# Designing an antibody against a bacterial acylphosphatase

The target is a bacterial acylphosphatase, a small enzyme that hydrolyzes acyl phosphates. The site spans several strands, their neighboring loops and one helix residue, and mixes aromatic with charged side chains.

Target sequence: MKAVHLLVSGFVQGVGFRYFVVRKARGLGLVGFVRNNFKGDVEIAAEGDTGMLNQLIEEIKVGPISSDVRDVKVEWIEPEGLYDGFDVRF

Starting antibody Fv: VH: EVQLVQSGAEVKKPGESLNISCKASGYISRFSYSAWVRQLPGKGLEWMGIITHYNGSTRYSPSFQGQVTISADKSISTAYLQWRSLKASDSAVYYCARDLNTGLAFDLWGRGTLVTVSS VL: QSVLTQPPSVSGAPGQRVTISCAGSSSNLGEGFGPYWYQQLPGTAPKLLIYGNNKRPSGVPDRFSGSKSGTSASLAITGLQAEDEADYYCQSGDSRIPGYSVFGTGTKVTVL

Predicted starting complex, target first:
């Protein structure tokens, strides 16, 4: 099990981005959360299989049709083991 | 199990600075928020602001923006509330609270720090 | 500025049902933030009573329940007991401002 923290910048809040992430992460069997941060970015913490995490990162770089992803900052981190699903948080 | 341990009561004069602290006694998610809540004598709860421990990002209530500074040291699981220059109207109990796992629902609270500011 | 308005006080006899209202706006209660409810016994820190709309933390009796309709929320206490005499606060986030939160004005429950 591995974990990743992602900061997604661009035109990404208010465009269905968080629900896009939830659907993709759940389809990949990942656990964690997605939230809007205070600076206008989308923040993701995801835990699971490394291959599935890499797939999620590639999906995030594209984003939903209405978004404009400028950058995805990727940080590989130690899993916390605190998540039982993948959900939107505040 | 996990507890928030707040620094002790303070007696200060107007114009003095103050830093009060709130330390978690066990592990809490690195992505959790710490909140500060003021309660004036005989009054209700006032949300002052929050900080995320992971990167130090803050959000303040408009009433407290520029009045206090919220900070954190994630290496020791501690949040801080700081004044540069106290006023008599800052006399209150100050609570810290943390959202362990529920998204802005504060399920862990410190016992409060009584701050008394008088000449 | 967002305000969650509660009645200043409610009262009931032991065994009765009381309700506490919390009136908000479309950006807080209306768009699914909360309600969260806190109990503050005299001289103590607040304690989380209701979260996730109507969920109770471990140790909170099922005679406490929450509900939400439109931009309003309600806390119900059935089987009112002397130890329920306390202050109660609703809380909500704001859908427009990530991380922003507000407490309600507070309601004192008196057991007659």
């Amino acid at each position: 099990m591995k974990a990743v923290h992602l900061l997604v910048s661009g035109f990404v809040q208010g465009v269905g981005f968080r629900y896009f992430v939830v659907r993709k992460a759940r389809g990949l069997g990942l656990v964690g959360f997605v939230r809007n941060n205070f600076k206008g970015d989308v923040e993701i913490a995801a835990e699971g299989d490394t291959g599935m995490l890499n797939q999620l990162i590639e999906e995030i770089k594209v984003g939903p049709i209405s978004s404009d992803v400028r950058d995805v900052k990727v940080e590989w981190i130690e899993p916390e083991g605190l998540y039982d699903g993948f959900d939107v948080r505040f | 199990e996990v507890q928030l341990v707040q620094s002790g009561a303070e007696v200060k004069k107007p114009g003095e600075s103050l830093n009060i602290s709130c330390k978690a006694s066990g592990y809490i998610s690195r992505f959790s928020y710490s909140a500060w809540v003021r309660q004036l004598p005989g009054k209700g709860l006032e949300w002052m602001g929050i900080i995320t421990h992971y990167n130090g990002s803050t959000r303040y209530s408009p009433s407290f923006q520029g009045q206090v500074t919220i900070s954190a040291d994630k290496s020791i699981s501690t949040a801080y509330l700081q004044w540069r220059s106290l006023k008599a109207s800052d006399s209150a109990v100050y609570y810290c609270a943390r959202d362990l796992n529920t998204g802005l629902a504060f399920d862990l609270w410190g016992r409060g720090t009584l701050v008394t500011v008088s000449s | 500025q967002s305000v969650l308005t509660q009645p200043p006080s409610v009262s009931g006899a032991p065994g009765q049902r009381v309700t506490i209202s919390c009136a908000g706006s479309s950006s807080n209660l209306g768009e699914g933030f909360g309600p969260y409810w806190y109990q503050q016994l005299p001289g103590t820190a607040p304690k989380l009573l209701i979260y996730g709309n109507n969920k109770r933390p471990s140790g909170v009796p099922d005679r406490f329940s929450g509900s939400k309709s439109g931009t309003s929320a309600s806390l119900a206490i059935t089987g009112l007991q002397a130890e329920d005499e306390a202050d109660y606060y609703c809380q909500s986030g704001d859908s427009r401002i990530p991380g922003y939160s507000v407490f309600g004005t507070g309601t004192k429950v008196t057991v007659l």

All structures and binding outcomes here are computed predictions, with no affinity measurements behind them. Numbering is sequential along each chain. Antibody residues carry VH or VL, and unprefixed residues belong to the target. Each candidate is built on and compared with the working design, the best so far.

## Phe90 and the CDR-H1 patch

What does VH Leu104→Trp do in CDR-H3? It is predicted to weaken binding. Leucine packs against Phe90, while tryptophan only grazes it. New packing of VH Ile50 on Phe90 and VH Asn101 on Leu82 does not compensate, suggesting that the bulky ring fits poorly.

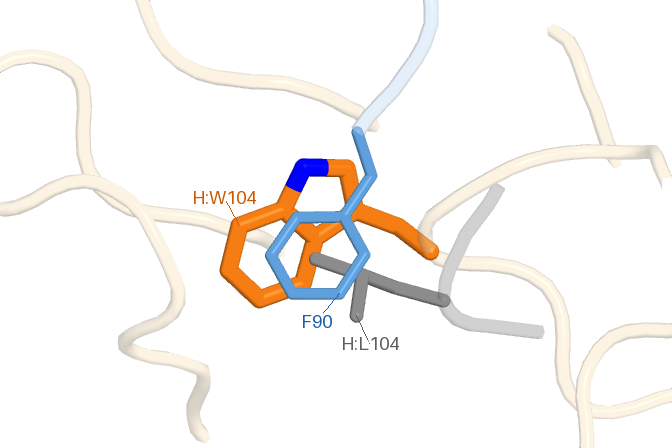
VH Leu104→Trp beside Phe90, with the old side chain gray, the new one orange and target residues blue. Here and below, any dashes link polar atoms that lie close in one sampled model; only those that persist from model to model count as bonds in the text.

How does VH Phe31→Met fare in CDR-H1? The candidate is predicted to bind much more weakly. The phenylalanine nestles among His5, Phe33, Ala45, Ile77 and Glu80, and its backbone hydrogen-bonds to Arg35. Methionine yields no reliable pose, perhaps because a flexible chain cannot replace a broad, flat ring.

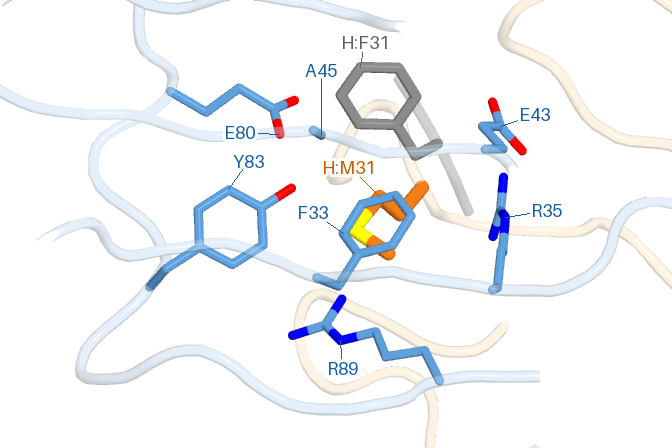
VH Phe31→Met overlaid on the earlier pose, near Phe33, Arg35, Ala45 and Glu80.

What follows from VH Asn101→Gly in CDR-H3? The predicted effect is strongly negative. Asparagine only brushes Leu82 and Arg89, yet with glycine the complex cannot be modelled confidently. Such light contacts do not explain the loss, though glycine may loosen the loop.

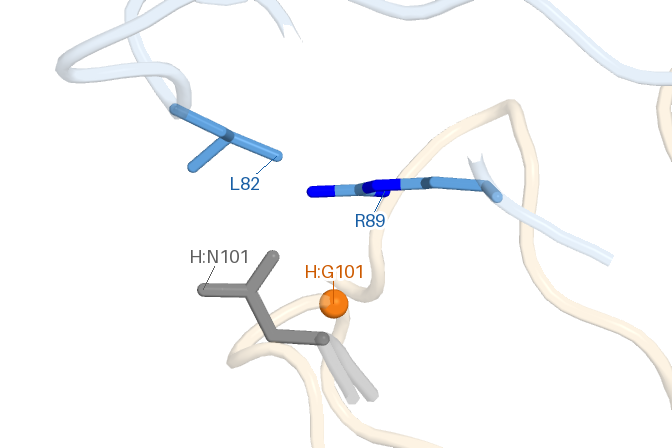
VH Asn101→Gly overlaid on the earlier pose, with Leu82 and Arg89.

And VL Tyr36→Pro, in CDR-L1? This is predicted to impair binding severely. The tyrosine makes only glancing contact with Phe90, but the proline candidate has no dependable pose. Proline restricts the backbone and lacks an amide hydrogen, so the damage may be structural.

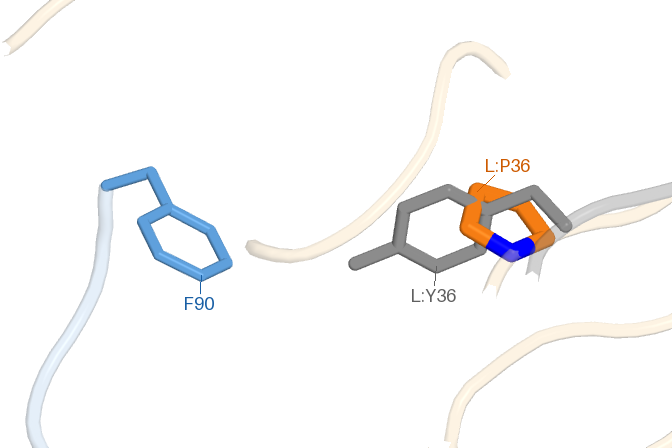
VL Tyr36→Pro beside Phe90.

What happens with VH Ser29→Leu/Tyr33→Asn in CDR-H1? Predicted binding falls sharply. The serine hydrogen-bonds to Glu80. The tyrosine packs against Arg35, Phe38 and Phe90, and hydrogen-bonds to Arg35 and the Phe90 backbone. No trustworthy pose emerges after the changes, and their shares of the loss cannot be separated.

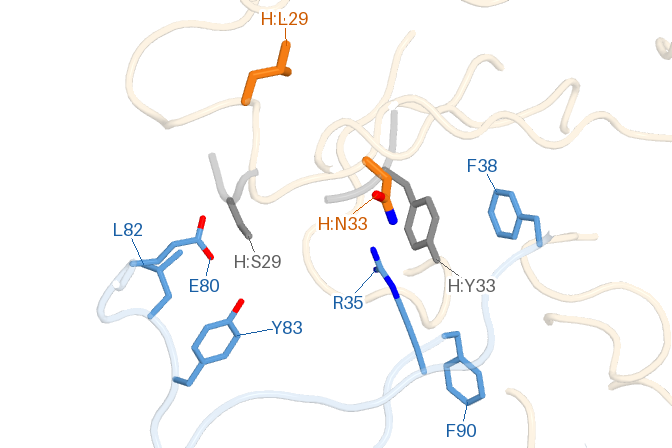
VH Ser29→Leu/Tyr33→Asn overlaid on the earlier pose, near Arg35, Phe38, Glu80 and Phe90.

What about VH Ser29→Gly alone? It is predicted to bind more weakly. Glycine gives up the hydrogen bond to Glu80 and merely skims that residue and Leu82, while VH Phe31 loses its Glu80 packing. VH Arg30 gains packing on Ile77 and VH Tyr54 a hydrogen bond to His5, but the serine hydroxyl appears more valuable.

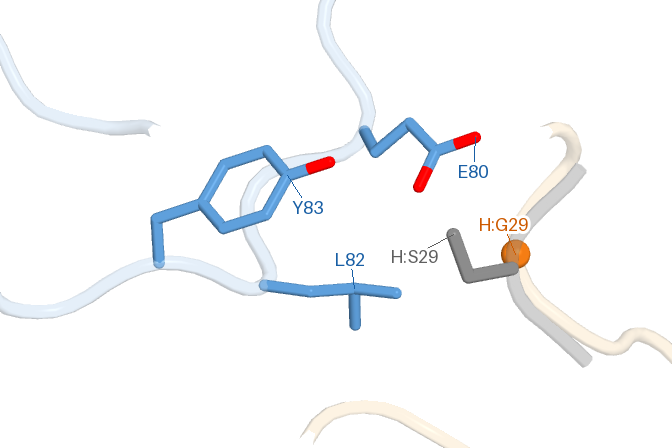
VH Ser29→Gly with Glu80, Leu82 and Tyr83.

## The rim at Arg18, Lys39 and Arg89

How does VL Phe33→Tyr affect CDR-L1's fit? The candidate is predicted to bind more tightly and becomes the working design. The ring still packs on Phe90, and the added hydroxyl hydrogen-bonds to Arg18. The likely benefit is a polar contact gained without sacrificing aromatic packing.

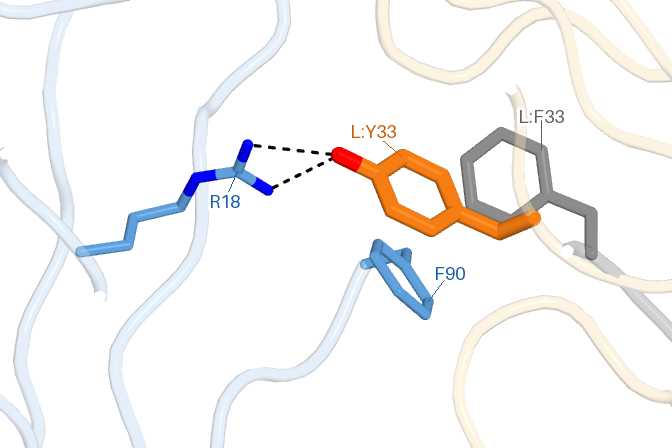
VL Phe33→Tyr with Arg18 and Phe90.

What does VH Asn55→Asp do in CDR-H2? The predicted effect is positive, and the change is carried forward. Asparagine has no stable target contact, whereas aspartate just reaches Lys39, where negative charge should be welcome. VH Asn101 also gains a hydrogen bond to the Leu82 backbone, so the benefit may be partly indirect.

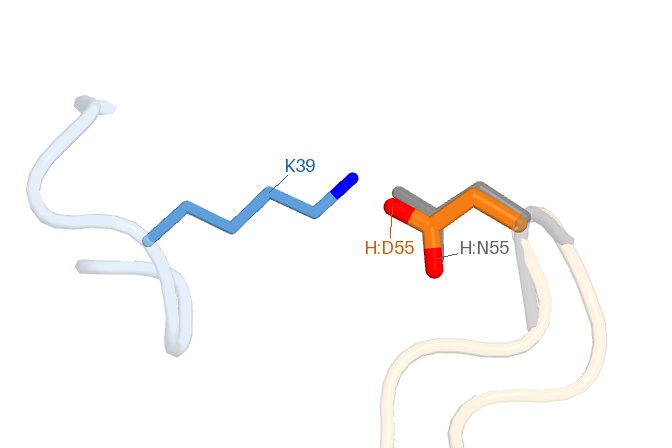
VH Asn55→Asp near Lys39.

How does VH Thr102→Gly fare in CDR-H3? It is predicted to impair binding. Either residue only brushes Arg89, but neighboring VH Asn101 loses hydrogen bonds to Arg89 and the Leu82 backbone. Threonine may help hold the loop in shape.

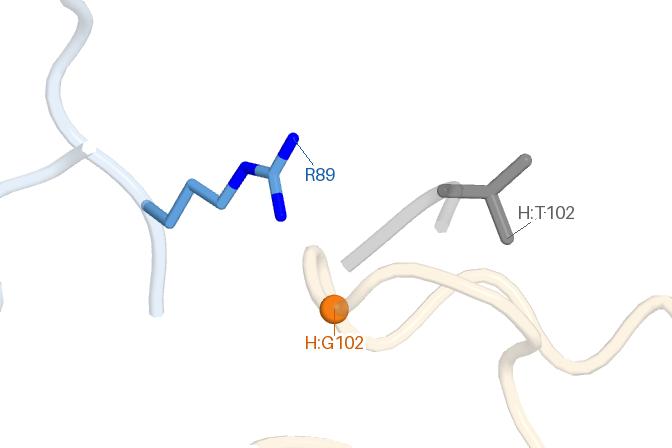
VH Thr102→Gly beside Arg89, with the earlier antibody overlaid on the new pose.

## Around Arg35 and Phe38

What comes of VH Ser34→Thr/Thr52→Ser, in CDR-H1 and CDR-H2? The pair is predicted to bind more weakly. VH position 34 makes no lasting target contact either way, and VH position 52 loses its light touch on Arg35 and Phe38. VH Tyr33 also loses its hydrogen bond to the Phe90 backbone, suggesting that one or both changes disturb its placement.

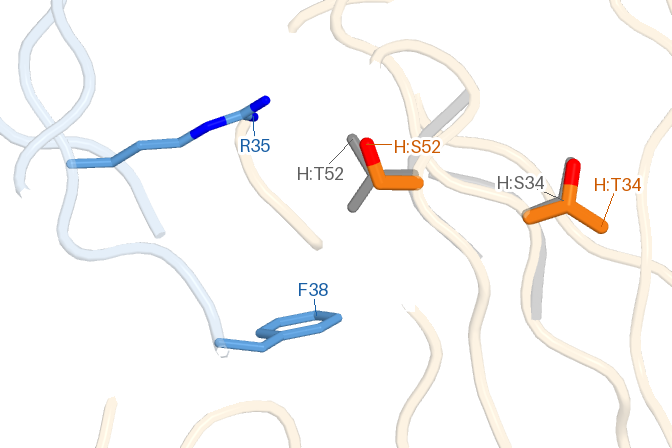
VH Ser34→Thr/Thr52→Ser with Arg35 and Phe38.

What about VH Tyr54→Arg/VL Pro98→Tyr, in CDR-H2 and CDR-L3? The predicted effect is negative. Arginine keeps the His5 packing and replaces a hydrogen bond to Glu75 with a salt bridge. Where proline packed on Phe38, tyrosine also reaches Asn36, Asn37 and Phe90 and hydrogen-bonds to the Asn36 backbone. These richer contacts leave the loss unexplained, and neither change is tested alone.

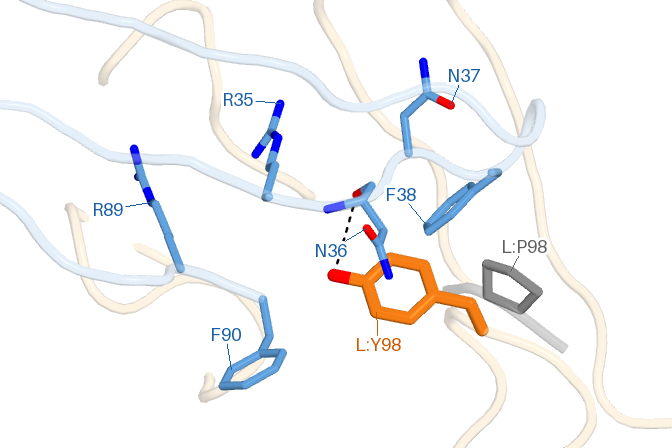
The VL Pro98→Tyr change with Asn36, Asn37, Phe38 and Phe90.

How does VH Phe31→Met behave in the current working design? Again, predicted binding is much weaker, but now there is a pose to inspect. Methionine keeps His5, Phe33 and the backbone hydrogen bond to Arg35, while losing Ala45, Ile77 and Glu80. VH Arg30 picks up Ile77 and VH Ser57 hydrogen-bonds to Lys39, yet neither seems to replace the ring's broad coverage.

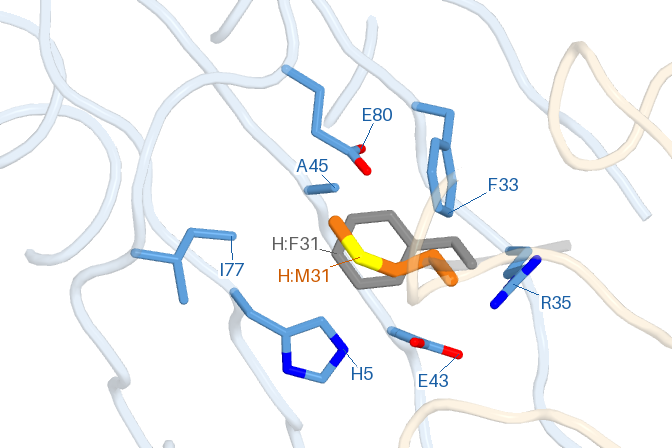
VH Phe31→Met among His5, Phe33, Arg35, Ala45, Ile77 and Glu80.

What does VH Thr52→Arg do? It is predicted to impair binding greatly. Threonine only grazes Arg35 and Phe38. Arginine packs on Phe38 and forms a salt bridge with Glu43, while VH Tyr27 gains packing on Glu80. However, the new positive charge sits close to Arg35, and repulsion probably outweighs those gains.

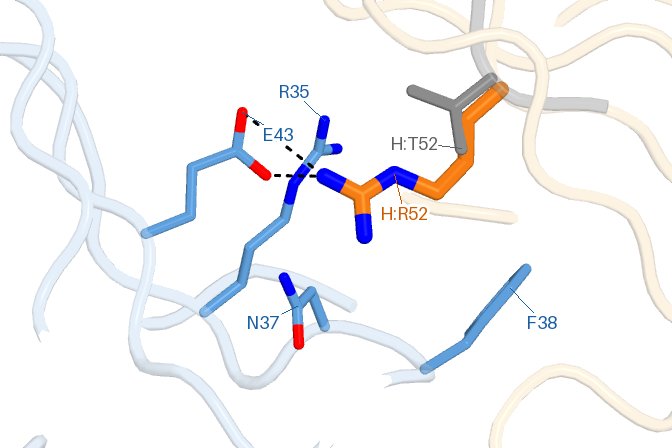
VH Thr52→Arg with Arg35, Phe38 and Glu43.

## CDR-L3 and the heavy-chain loops

What follows from VL Gly93→Phe/Ser95→Asp in CDR-L3? This candidate is predicted to bind more tightly and becomes the working design. Neither original residue contacts the target consistently. Now phenylalanine packs on Phe90 and aspartate forms a salt bridge with Arg18. Both pairings suit the target, but neither can take sole credit.

The heavy chain adjusts too. VH Asp55 forms a salt bridge with Lys39, VH Tyr54 hydrogen-bonds to His5, and VH Thr102 packs on Phe33. Meanwhile, VH Arg30 stops packing on Glu80, VH Leu104 stops packing on Phe90, and VH Asn101 loses its bond to the Leu82 backbone.

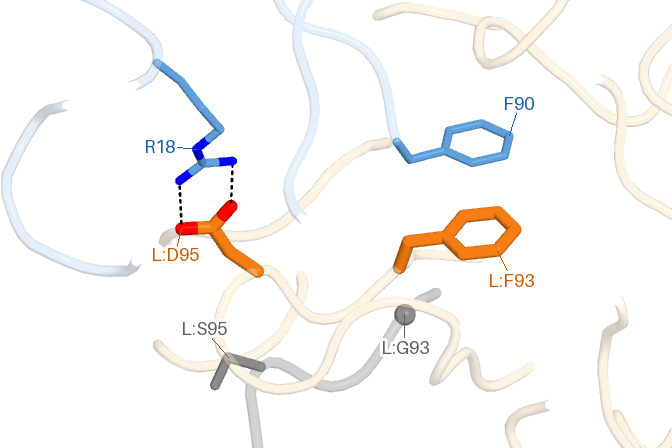
VL Gly93→Phe/Ser95→Asp with Arg18 and Phe90.

How does VH Ser57→Gly fare in CDR-H2? Predicted binding is essentially unchanged, so serine stays. Packing on Phe38 dwindles to a graze, and the bonds from VH Tyr54 to His5 and VH Asp55 to Lys39 disappear. These contacts evidently carry little weight here.

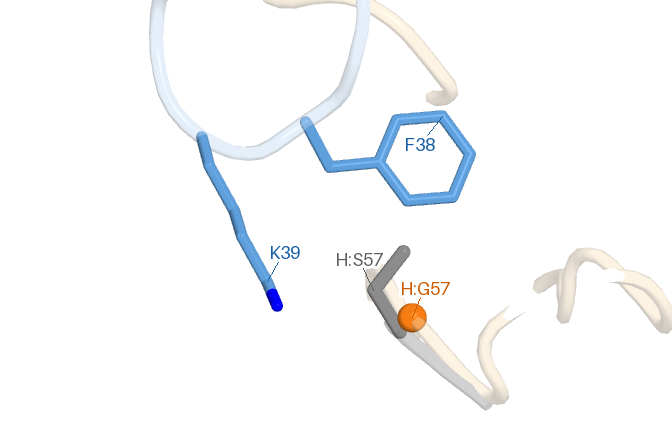
VH Ser57→Gly with Phe38 and Lys39.

What happens with VH Ser29→Val/Thr58→Val, in CDR-H1 and CDR-H2? The predicted effect is strongly negative. Valine cannot make the serine's hydrogen bond to Glu80, and VH Tyr27 and VH Arg30 lose theirs too. VH position 58 brushes Phe38 before and after. VH Thr102 moves its packing from Phe33 to Leu82, and VH Asn101 packs on Arg89. Collapse of the Glu80 network is a plausible cause, consistent with the glycine result, although the changes are not separated.

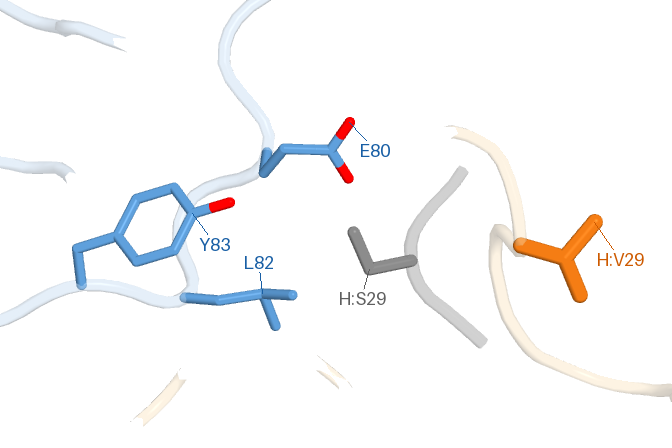
The VH Ser29→Val change with Glu80, Leu82 and Tyr83.

And VH Leu104→Glu? Its predicted effect is neutral, and leucine is retained. Both side chains pack on Arg89, and glutamate forms no salt bridge despite its complementary charge. Given the earlier tryptophan result, this position may tolerate charge more readily than bulk.

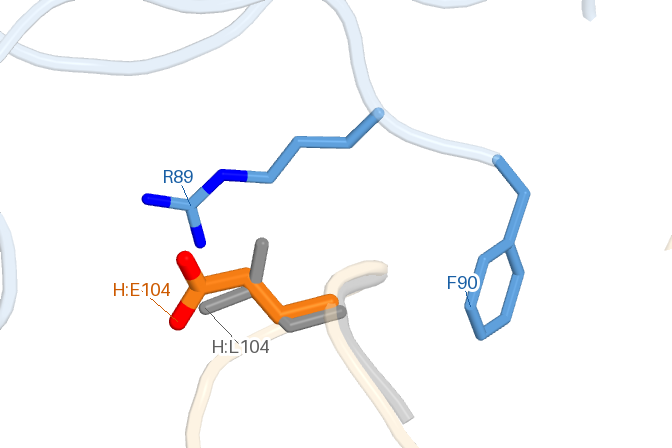
VH Leu104→Glu with Arg89 and Phe90.

What does VH Ile50→Trp/VL Pro98→Thr do, in CDR-H2 and CDR-L3? The pair is predicted to weaken binding. Tryptophan keeps isoleucine's Phe38 packing and adds Phe90. Threonine keeps proline's contacts with Asn36 and Asn37 but loses Phe38. VH Thr52 gains Phe38 packing, and VH Asp55 loses its Lys39 salt bridge. Crowding by tryptophan or loss of proline's rigidity could be responsible.

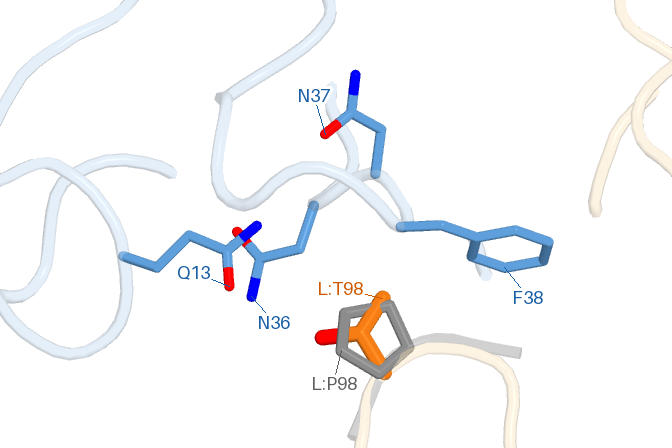
The VL Pro98→Thr change with Gln13, Asn36, Asn37 and Phe38.

## The complete interface

The best design carries VH Asn55→Asp and VL Phe33→Tyr/Gly93→Phe/Ser95→Asp. It is predicted to bind much more tightly than the starting antibody, with a confidently modelled interface.

Final sequence: VH: EVQLVQSGAEVKKPGESLNISCKASGYISRFSYSAWVRQLPGKGLEWMGIITHYDGSTRYSPSFQGQVTISADKSISTAYLQWRSLKASDSAVYYCARDLNTGLAFDLWGRGTLVTVSS VL: QSVLTQPPSVSGAPGQRVTISCAGSSSNLGEGYGPYWYQQLPGTAPKLLIYGNNKRPSGVPDRFSGSKSGTSASLAITGLQAEDEADYYCQSFDDRIPGYSVFGTGTKVTVL

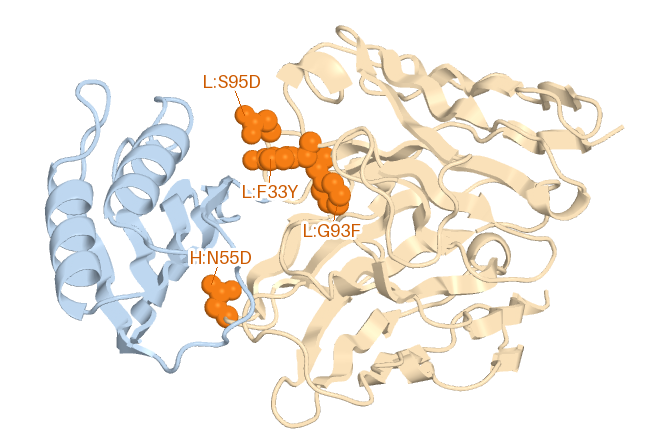
The whole final complex, with the target pale blue, the antibody pale orange and side chains that differ from the start as orange spheres.

## What this target wants

The predictions favor an aromatic anchor at VH Phe31, covering His5, Phe33, Ala45 and Ile77. Beside it, Glu80 wants hydrogen-bond donors: VH Tyr27, the small hydroxyl side chain of VH Ser29 and the VH Arg30 backbone. VH Tyr33 spans Arg35, Phe38 and Phe90, while VH Ile50 and VL Pro98 help cover Phe38.

Phe90 suits a surround of rings, here including VH Phe106, VL Tyr33, VL Tyr36 and VL Phe93. The basic rim favors polar or acidic partners, with VL Tyr33 and VL Asp95 at Arg18 and VH Asp55 near Lys39.

The predictions argue against methionine at VH 31, losing the hydroxyl at VH 29, positive charge at VH 52 beside Arg35, and tryptophan at VH 104. They also disfavor glycine at VH 101 or 102 and proline at VL 36, where even lightly contacting residues may support the antibody's shape.